Interviewer: The target is the RNA polymerase sigma factor 54 core-binding domain-containing protein from Rhizobacter sp. Root404: MHAHLRAQAERLPLPEAERTLVGTIIDALDDDGYFRQDLADVAARAGLDLERDYFELNTALRLVQSLQPAGVGARTLAESALLQMRRRVRGAAARRASPGSTRDPR

The starting binder is this nanobody, numbered sequentially along its chain: QVQLVESGGGLVQAGGSLRLSCAASRRTFSLLGMAWFRQAPGKEREFVAKIERFEGTTTYGDSVKGRFTISRDNAEYLVYLQMDSLKPEDTAVYYCAARVLLDDSTDPEDFDYWGQGTQVTVSS

The predicted pose of the binder on its target:
Amino acid sequence: MHAHLRAQAERLPLPEAERTLVGTIIDALDDDGYFRQDLADVAARAGLDLERDYFELNTALRLVQSLQPAGVGARTLAESALLQMRRRVRGAAARRASPGSTRDPR
Amino acid sequence: QVQLVESGGGLVQAGGSLRLSCAASRRTFSLLGMAWFRQAPGKEREFVAKIERFEGTTTYGDSVKGRFTISRDNAEYLVYLQMDSLKPEDTAVYYCAARVLLDDSTDPEDFDYWGQGTQVTVSS
Repeated sequence: MHAHLRAQAERLPLPEAERTLVGTIIDALDDDGYFRQDLADVAARAGLDLERDYFELNTALRLVQSLQPAGVGARTLAESALLQMRRRVRGAAARRASPGSTRDPR
Repeated sequence: QVQLVESGGGLVQAGGSLRLSCAASRRTFSLLGMAWFRQAPGKEREFVAKIERFEGTTTYGDSVKGRFTISRDNAEYLVYLQMDSLKPEDTAVYYCAARVLLDDSTDPEDFDYWGQGTQVTVSS
């Protein structure tokens, strides 16, 4: 899981500060690919403050959530399901799924 | 929190030009896909233009292609929408929006951050 995510992140043309933060987020994922650490603690160790620097921290986390597999970097099972659903809905965007459907069209 | 603040809206005569600006509050602005959407009264929110991060690839809605130009200034954390040859049907509230996820989208539900909107009114 972690090596696969690092390889994907290396292909992104990130500024060094963001590359470091994305790497920190990837390293903090558990073996199932969930981000279960306290983001405020991650921020504090990086010399950042979650309330002040939320945008930078959220951006790094959301960039990791853009990587394969769908649902990686989620903080909860519910967030993983939403990320997977969004990716499936976009994969079907040429033929847009019904607004009332929450089924994953896998 | 991220704040996107639109400005430059107003009243303009048909055939005229207007430049909208969107100011972002954060340096990681350069990592965001940026877009403009618009919503006229009684209509669904419509994609107007987007500009991607990194390479800066632009895409336009069919109704504005050739008349509108989106650009970004990463040093000043700004996105612009230059609107030329304005028509009464361009009358709408214009929204600046930002997207963190890397896959391609013009769907409003896929955008993470939104401005409050700025009114553009085009009179004959």

Designer: Every structure and binding effect here is a prediction, and none has been measured.

Interviewer: Is changing the binder's valine 100 to proline worth it?

Designer: Probably not; binding is predicted to fall. Val100, in CDR3, rests against target Thr59, Arg62 and Leu63. The mutant cannot be placed reliably, so the cause is uncertain, though proline may restrict the loop awkwardly in this sequence. The starting design remains the running best.

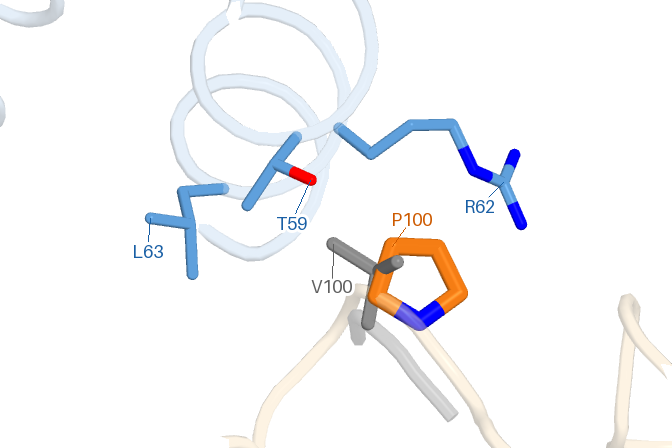
Valine 100 to proline, overlaid on the earlier pose, with the old side chain gray, the new one orange and target Thr59, Arg62 and Leu63 blue. The close-ups each come from a single predicted structure, whose polar contacts are dashed; only those that persist from model to model count as bonds in the text.

Interviewer: Does changing phenylalanine 54 to tryptophan and leucine 101 to serine leave affinity intact?

Designer: Predicted affinity actually increases. In CDR2, Phe54 touches target Pro13 and Leu14, and the larger tryptophan also reaches Leu12 and Pro15. In CDR3, Leu101 lies against target Arg62, Gln65 and Ser66, while serine only grazes Ser66. Wider coverage of the nonpolar patch may outweigh the contacts lost here and elsewhere, but neither substitution can be credited alone. Both enter the running best.

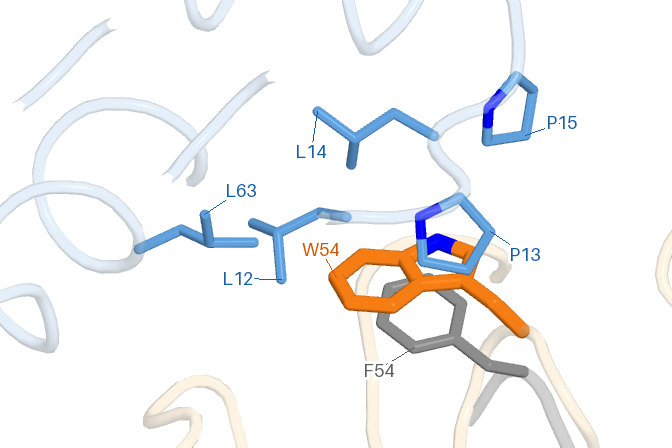
Phenylalanine 54 to tryptophan, with target Leu12, Pro13, Leu14 and Pro15.

Interviewer: True or false: aspartate 103 to serine would boost affinity.

Designer: False; predicted affinity goes down. In the running best, Asp103 of CDR3 forms a salt bridge with target Arg87. Serine merely brushes target Arg90, and binder Leu102 loses its backbone hydrogen bond to target Ser66. A negative charge seems useful beside these arginines, and Asp103 stays.

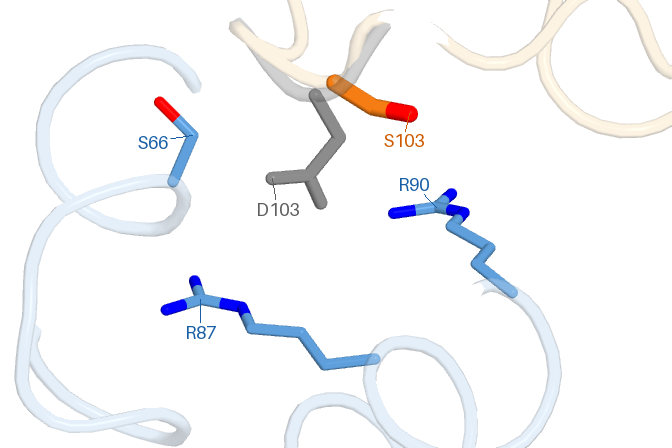
Aspartate 103 to serine, with target Ser66, Arg87 and Arg90.

Interviewer: What about valine 100 to glutamine with aspartate 112 to tyrosine? Worth it?

Designer: Probably not; binding is predicted to fall sharply. Val100 sits against target Arg62 and Leu63, and Asp112, also in CDR3, pairs with the charge of that arginine. Losing the salt bridge or making position 100 polar could each hurt, but there is no dependable pose to inspect. Neither is kept.

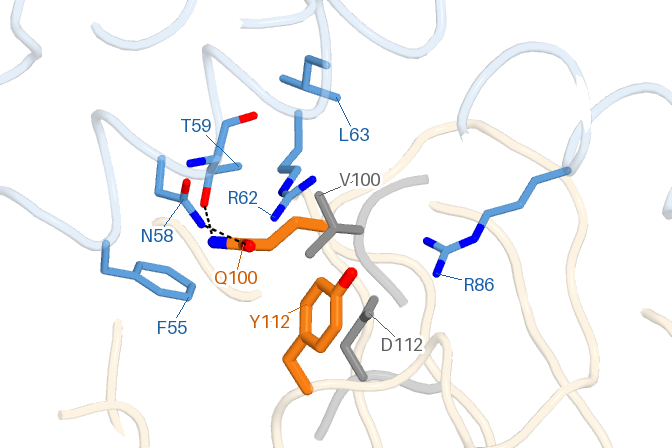
Valine 100 to glutamine and aspartate 112 to tyrosine, with target Thr59, Arg62 and Leu63.

Interviewer: Does serine 105 to glycine leave affinity intact?

Designer: Yes, predicted affinity is about the same. Neither residue makes a lasting target contact from this CDR3 position. Binder Gln1 picks up a contact with target Phe55, to no evident benefit, and the running best is unchanged.

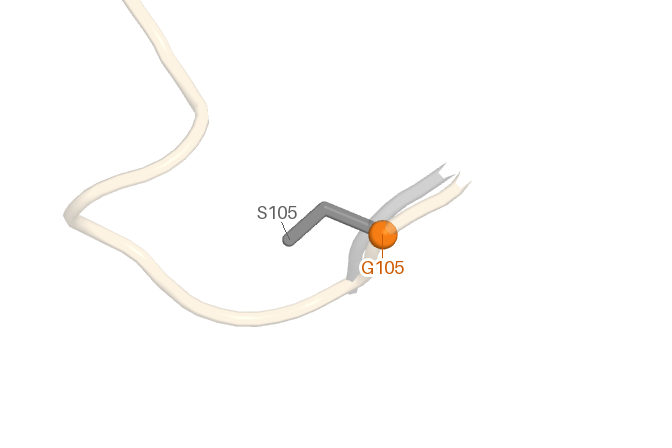
Serine 105 to glycine, with no target residue near enough to draw.

Interviewer: True or false: aspartate 112 to serine plus tyrosine 113 to serine would boost affinity.

Designer: False; computed affinity drops steeply. These CDR3 neighbours supply a salt bridge to target Arg62 and aromatic packing against target Phe55. Serine has neither a charge nor a ring, which plausibly explains the loss, although the mutant's placement is too uncertain to tell. Both original residues stay.

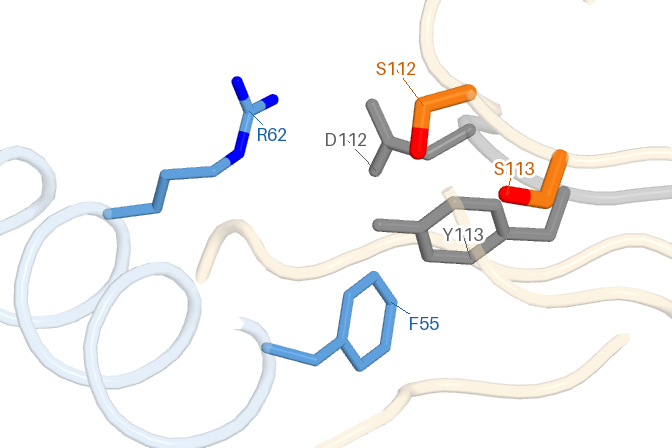
Aspartate 112 to serine and tyrosine 113 to serine, with target Phe55 and Arg62.

Interviewer: Is serine 30 to aspartate worth making?

Designer: Probably, yes. A gain in binding is predicted. Ser30, in CDR1, hydrogen bonds to target Glu18, whereas aspartate has no steady partner, so the local contacts don't explain it. Elsewhere, binder Asp103 gains a salt bridge to target Arg90 and binder Ser105 settles against that arginine, while binder Leu31 and Trp54 lose some packing. The benefit may be indirect. Asp30 joins the running best.

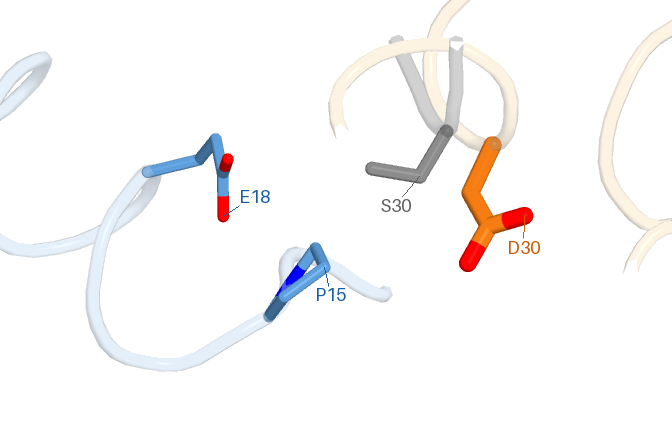
Serine 30 to aspartate, with target Pro15 and Glu18.

Interviewer: Does affinity hold with aspartate 104 to asparagine and aspartate 110 to asparagine?

Designer: No, modelled affinity drops a long way. Within CDR3, Asp104 only skims target Arg90, but Asp110 forms salt bridges with target Arg86 and Arg90. Asn110 manages just a hydrogen bond to Arg90, and Asn104 has no stable contact. Asparagine is about the size of aspartate, so lost charge is the likely cause, though the two positions cannot be separated. Both aspartates stay.

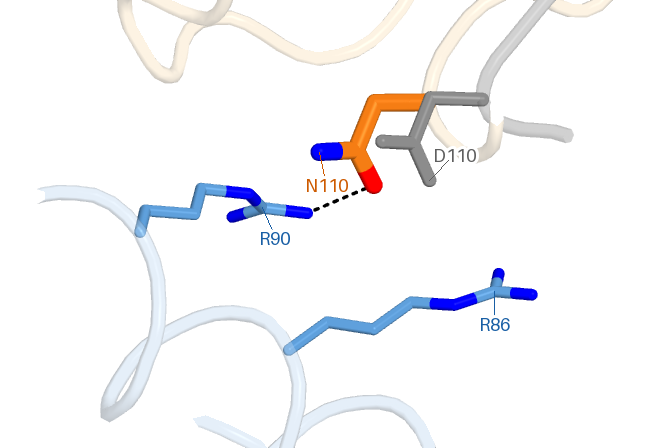
Aspartate 110 to asparagine, with target Arg86 and Arg90.

Interviewer: True or false: aspartate 103 to phenylalanine with aspartate 112 to leucine would raise affinity.

Designer: False; a large fall is predicted. Asp103 bridges to target Arg87 and Arg90, and Asp112 to target Arg62. No trustworthy pose emerges for the mutant, but hydrophobic side chains cannot supply those charge pairs. The running best stands.

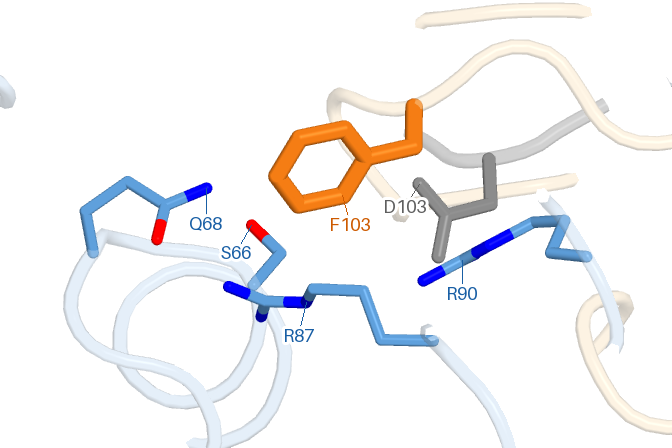
Aspartate 103 to phenylalanine, with target Ser66, Gln68, Arg87 and Arg90.

Interviewer: Would leucine 102 to tyrosine with aspartate 104 to glutamate be worthwhile?

Designer: Probably not; much weaker binding is expected. Leu102, in CDR3, nestles among target Leu12, Leu63 and Ser66, with its backbone bonded to Ser66. Tyrosine lies instead on target Leu12, Pro13 and Leu14, and the whole binder shifts. Glu104 loses the aspartate's faint touch on target Arg90. The ring may be too bulky for the leucine's place, although the pair doesn't isolate that. Neither is kept.

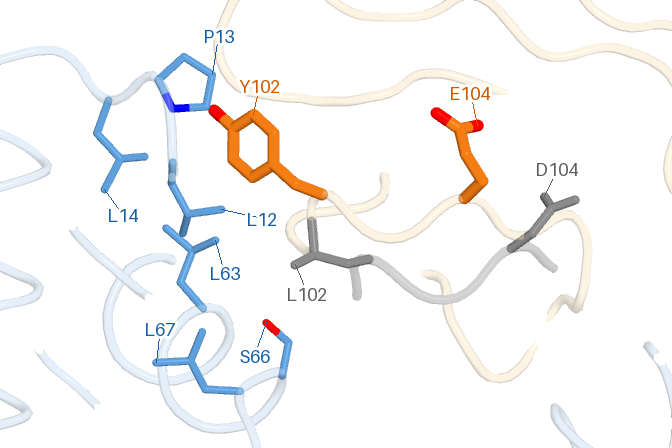
Leucine 102 to tyrosine and aspartate 104 to glutamate, with target Leu12, Pro13, Leu14, Leu63 and Ser66.

Interviewer: Do aspartate 103 to asparagine and aspartate 110 to phenylalanine leave affinity intact?

Designer: No, predicted affinity falls heavily. Between them, the aspartates form salt bridges with target Arg86, Arg87 and Arg90. Asn103 finds no lasting partner, and Phe110 simply leans on Arg86. Packing appears a poor replacement for charge at this cluster, so the running best keeps both aspartates.

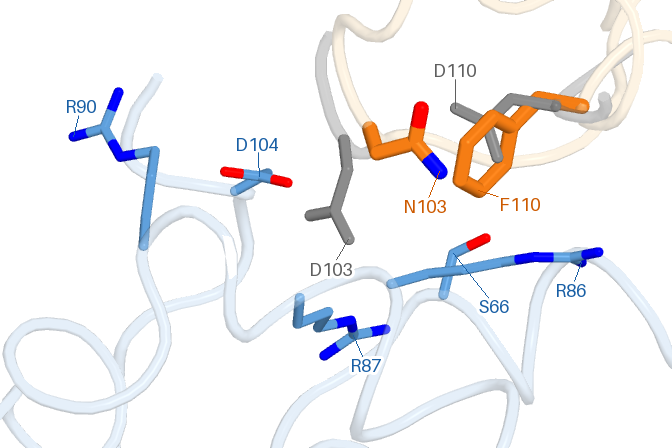
Aspartate 103 to asparagine and aspartate 110 to phenylalanine, with target Arg86, Arg87 and Arg90.

Interviewer: True or false: valine 100 to proline together with serine 105 to glycine would boost affinity.

Designer: True, predicted affinity goes up. Proline keeps valine's contacts with target Thr59 and Arg62 but lets go of Leu63, and glycine has less contact with target Arg90 than serine does. Binder Ser101 gains a hydrogen bond to target Ser66, and the backbone of binder Asp104 gains one to target Arg90, which loses its bridge to binder Asp103. Both substitutions enter the running best.

Interviewer: Why would they help together when neither helps alone?

Designer: Perhaps glycine's flexibility lets the loop accommodate the rigid proline. The surrounding sequence also differs from that of either single mutant, so this remains an inference.

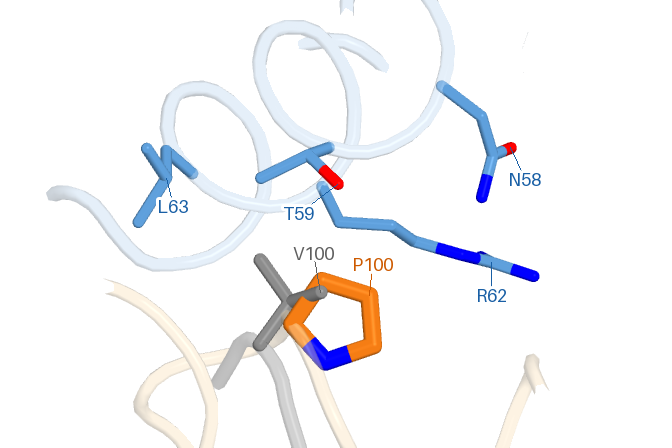
Valine 100 to proline, with target Asn58, Thr59, Arg62 and Leu63.

Interviewer: How about glutamate 52 to asparagine with tryptophan 54 to phenylalanine? Worth it?

Designer: Probably not; binding is predicted to weaken greatly. In CDR2, neither residue at position 52 holds a target contact, and phenylalanine touches target Pro13 and Leu14 where tryptophan now touches only Pro13. That hardly explains the loss, but the binder also shifts, and its Ser101 and Asp104 lose their hydrogen bonds to the target. Neither substitution is carried forward.

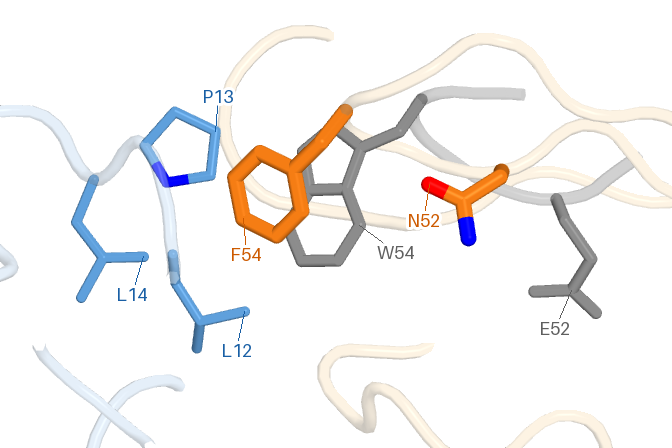
Glutamate 52 to asparagine and tryptophan 54 to phenylalanine, with target Leu12, Pro13 and Leu14.

Interviewer: Is affinity preserved with arginine 99 to aspartate and aspartate 104 to lysine?

Designer: No, it is predicted to drop. Position 99 of CDR3 has no steady target contact with either charge. Lys104 loses the backbone hydrogen bond to target Arg90, although binder Asp103 regains its salt bridge there. Lysine may be repelled by the arginines, or either reversal may disturb the loop. The running best is unchanged.

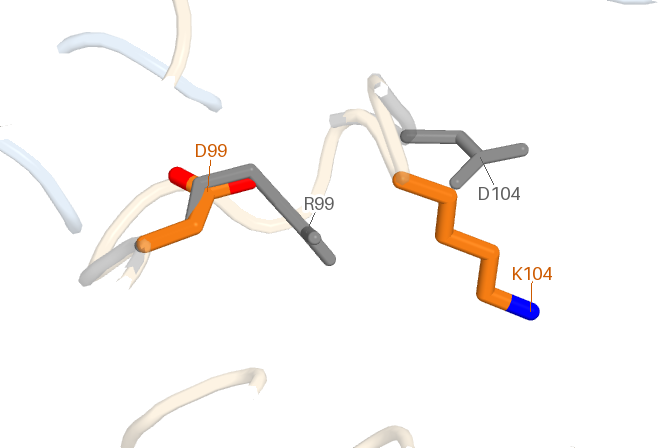
Arginine 99 to aspartate and aspartate 104 to lysine, with the old binder overlaid on the new pose and no target residue near enough to draw.

Interviewer: True or false: serine 101 to threonine would improve affinity.

Designer: False; computed affinity goes far down. Ser101 hydrogen bonds to target Ser66, whereas threonine rests against target Arg62. Binder Asp103 trades target Arg87 for Arg90, and binder Asp104 loses its backbone bond. The extra methyl group, branching close to the backbone, may unsettle this arrangement of CDR3. Ser101 stays.

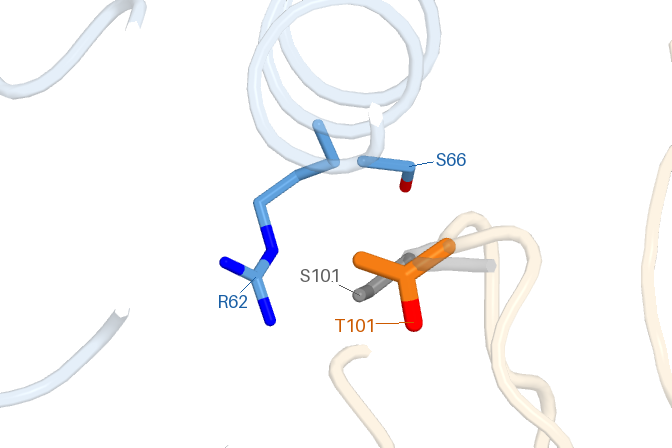
Serine 101 to threonine, with target Arg62 and Ser66.

Interviewer: Is glutamate 52 to asparagine worth it on its own?

Designer: Probably not; a large loss of binding is predicted. Neither residue steadily touches the target, yet binder Ser101 and Asp104 again lose their hydrogen bonds, and binder Asp110 loses its bridge to target Arg90. A new bridge from binder Glu109 to target Arg86 doesn't appear to compensate. Glu52 may support the shape of CDR3, and replacing it could suffice to explain the earlier result with Phe54. It stays.

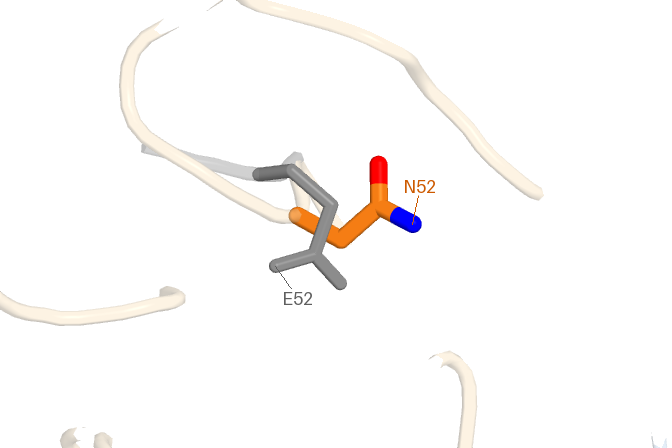
Glutamate 52 to asparagine, with the old binder overlaid on the new pose and no target residue near enough to draw.

Interviewer: Which design is best overall?

Designer: The one carrying Asp30, Trp54, Pro100, Ser101 and Gly105. It is predicted to bind far better than the start, with a confidently modelled interface. Its sequence is: QVQLVESGGGLVQAGGSLRLSCAASRRTFDLLGMAWFRQAPGKEREFVAKIERWEGTTTYGDSVKGRFTISRDNAEYLVYLQMDSLKPEDTAVYYCAARPSLDDGTDPEDFDYWGQGTQVTVSS

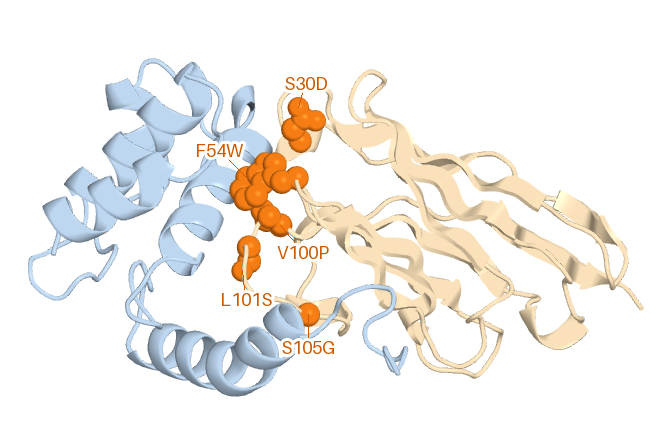
The final complex, with the target pale blue, the binder pale orange and the side chains that differ from the start as orange spheres.

Interviewer: So what does this target want from a binder?

Designer: The predictions favor an acidic CDR3 facing the target's arginines: binder Asp103 with Arg87, Asp110 with Arg86 and Arg90, and Asp112 with Arg62. Every mutant that removes one of those charges fares worse, although only Asp103 is changed alone.

They also favor nonpolar packing, with binder Leu102 against target Leu12 and Leu63, binder Leu31 and Trp54 along target Pro13 to Pro15, and binder Tyr113 on target Phe55. Within the binder's final CDR3, they prefer a small, hydrogen-bonding serine at 101, and proline at 100 in company with glycine at 105.

They argue against threonine at binder position 101 and, less certainly, a bulky ring at 102 or a positive charge at 104. They also favor keeping binder Glu52, which matters to predicted binding even without a steady contact of its own.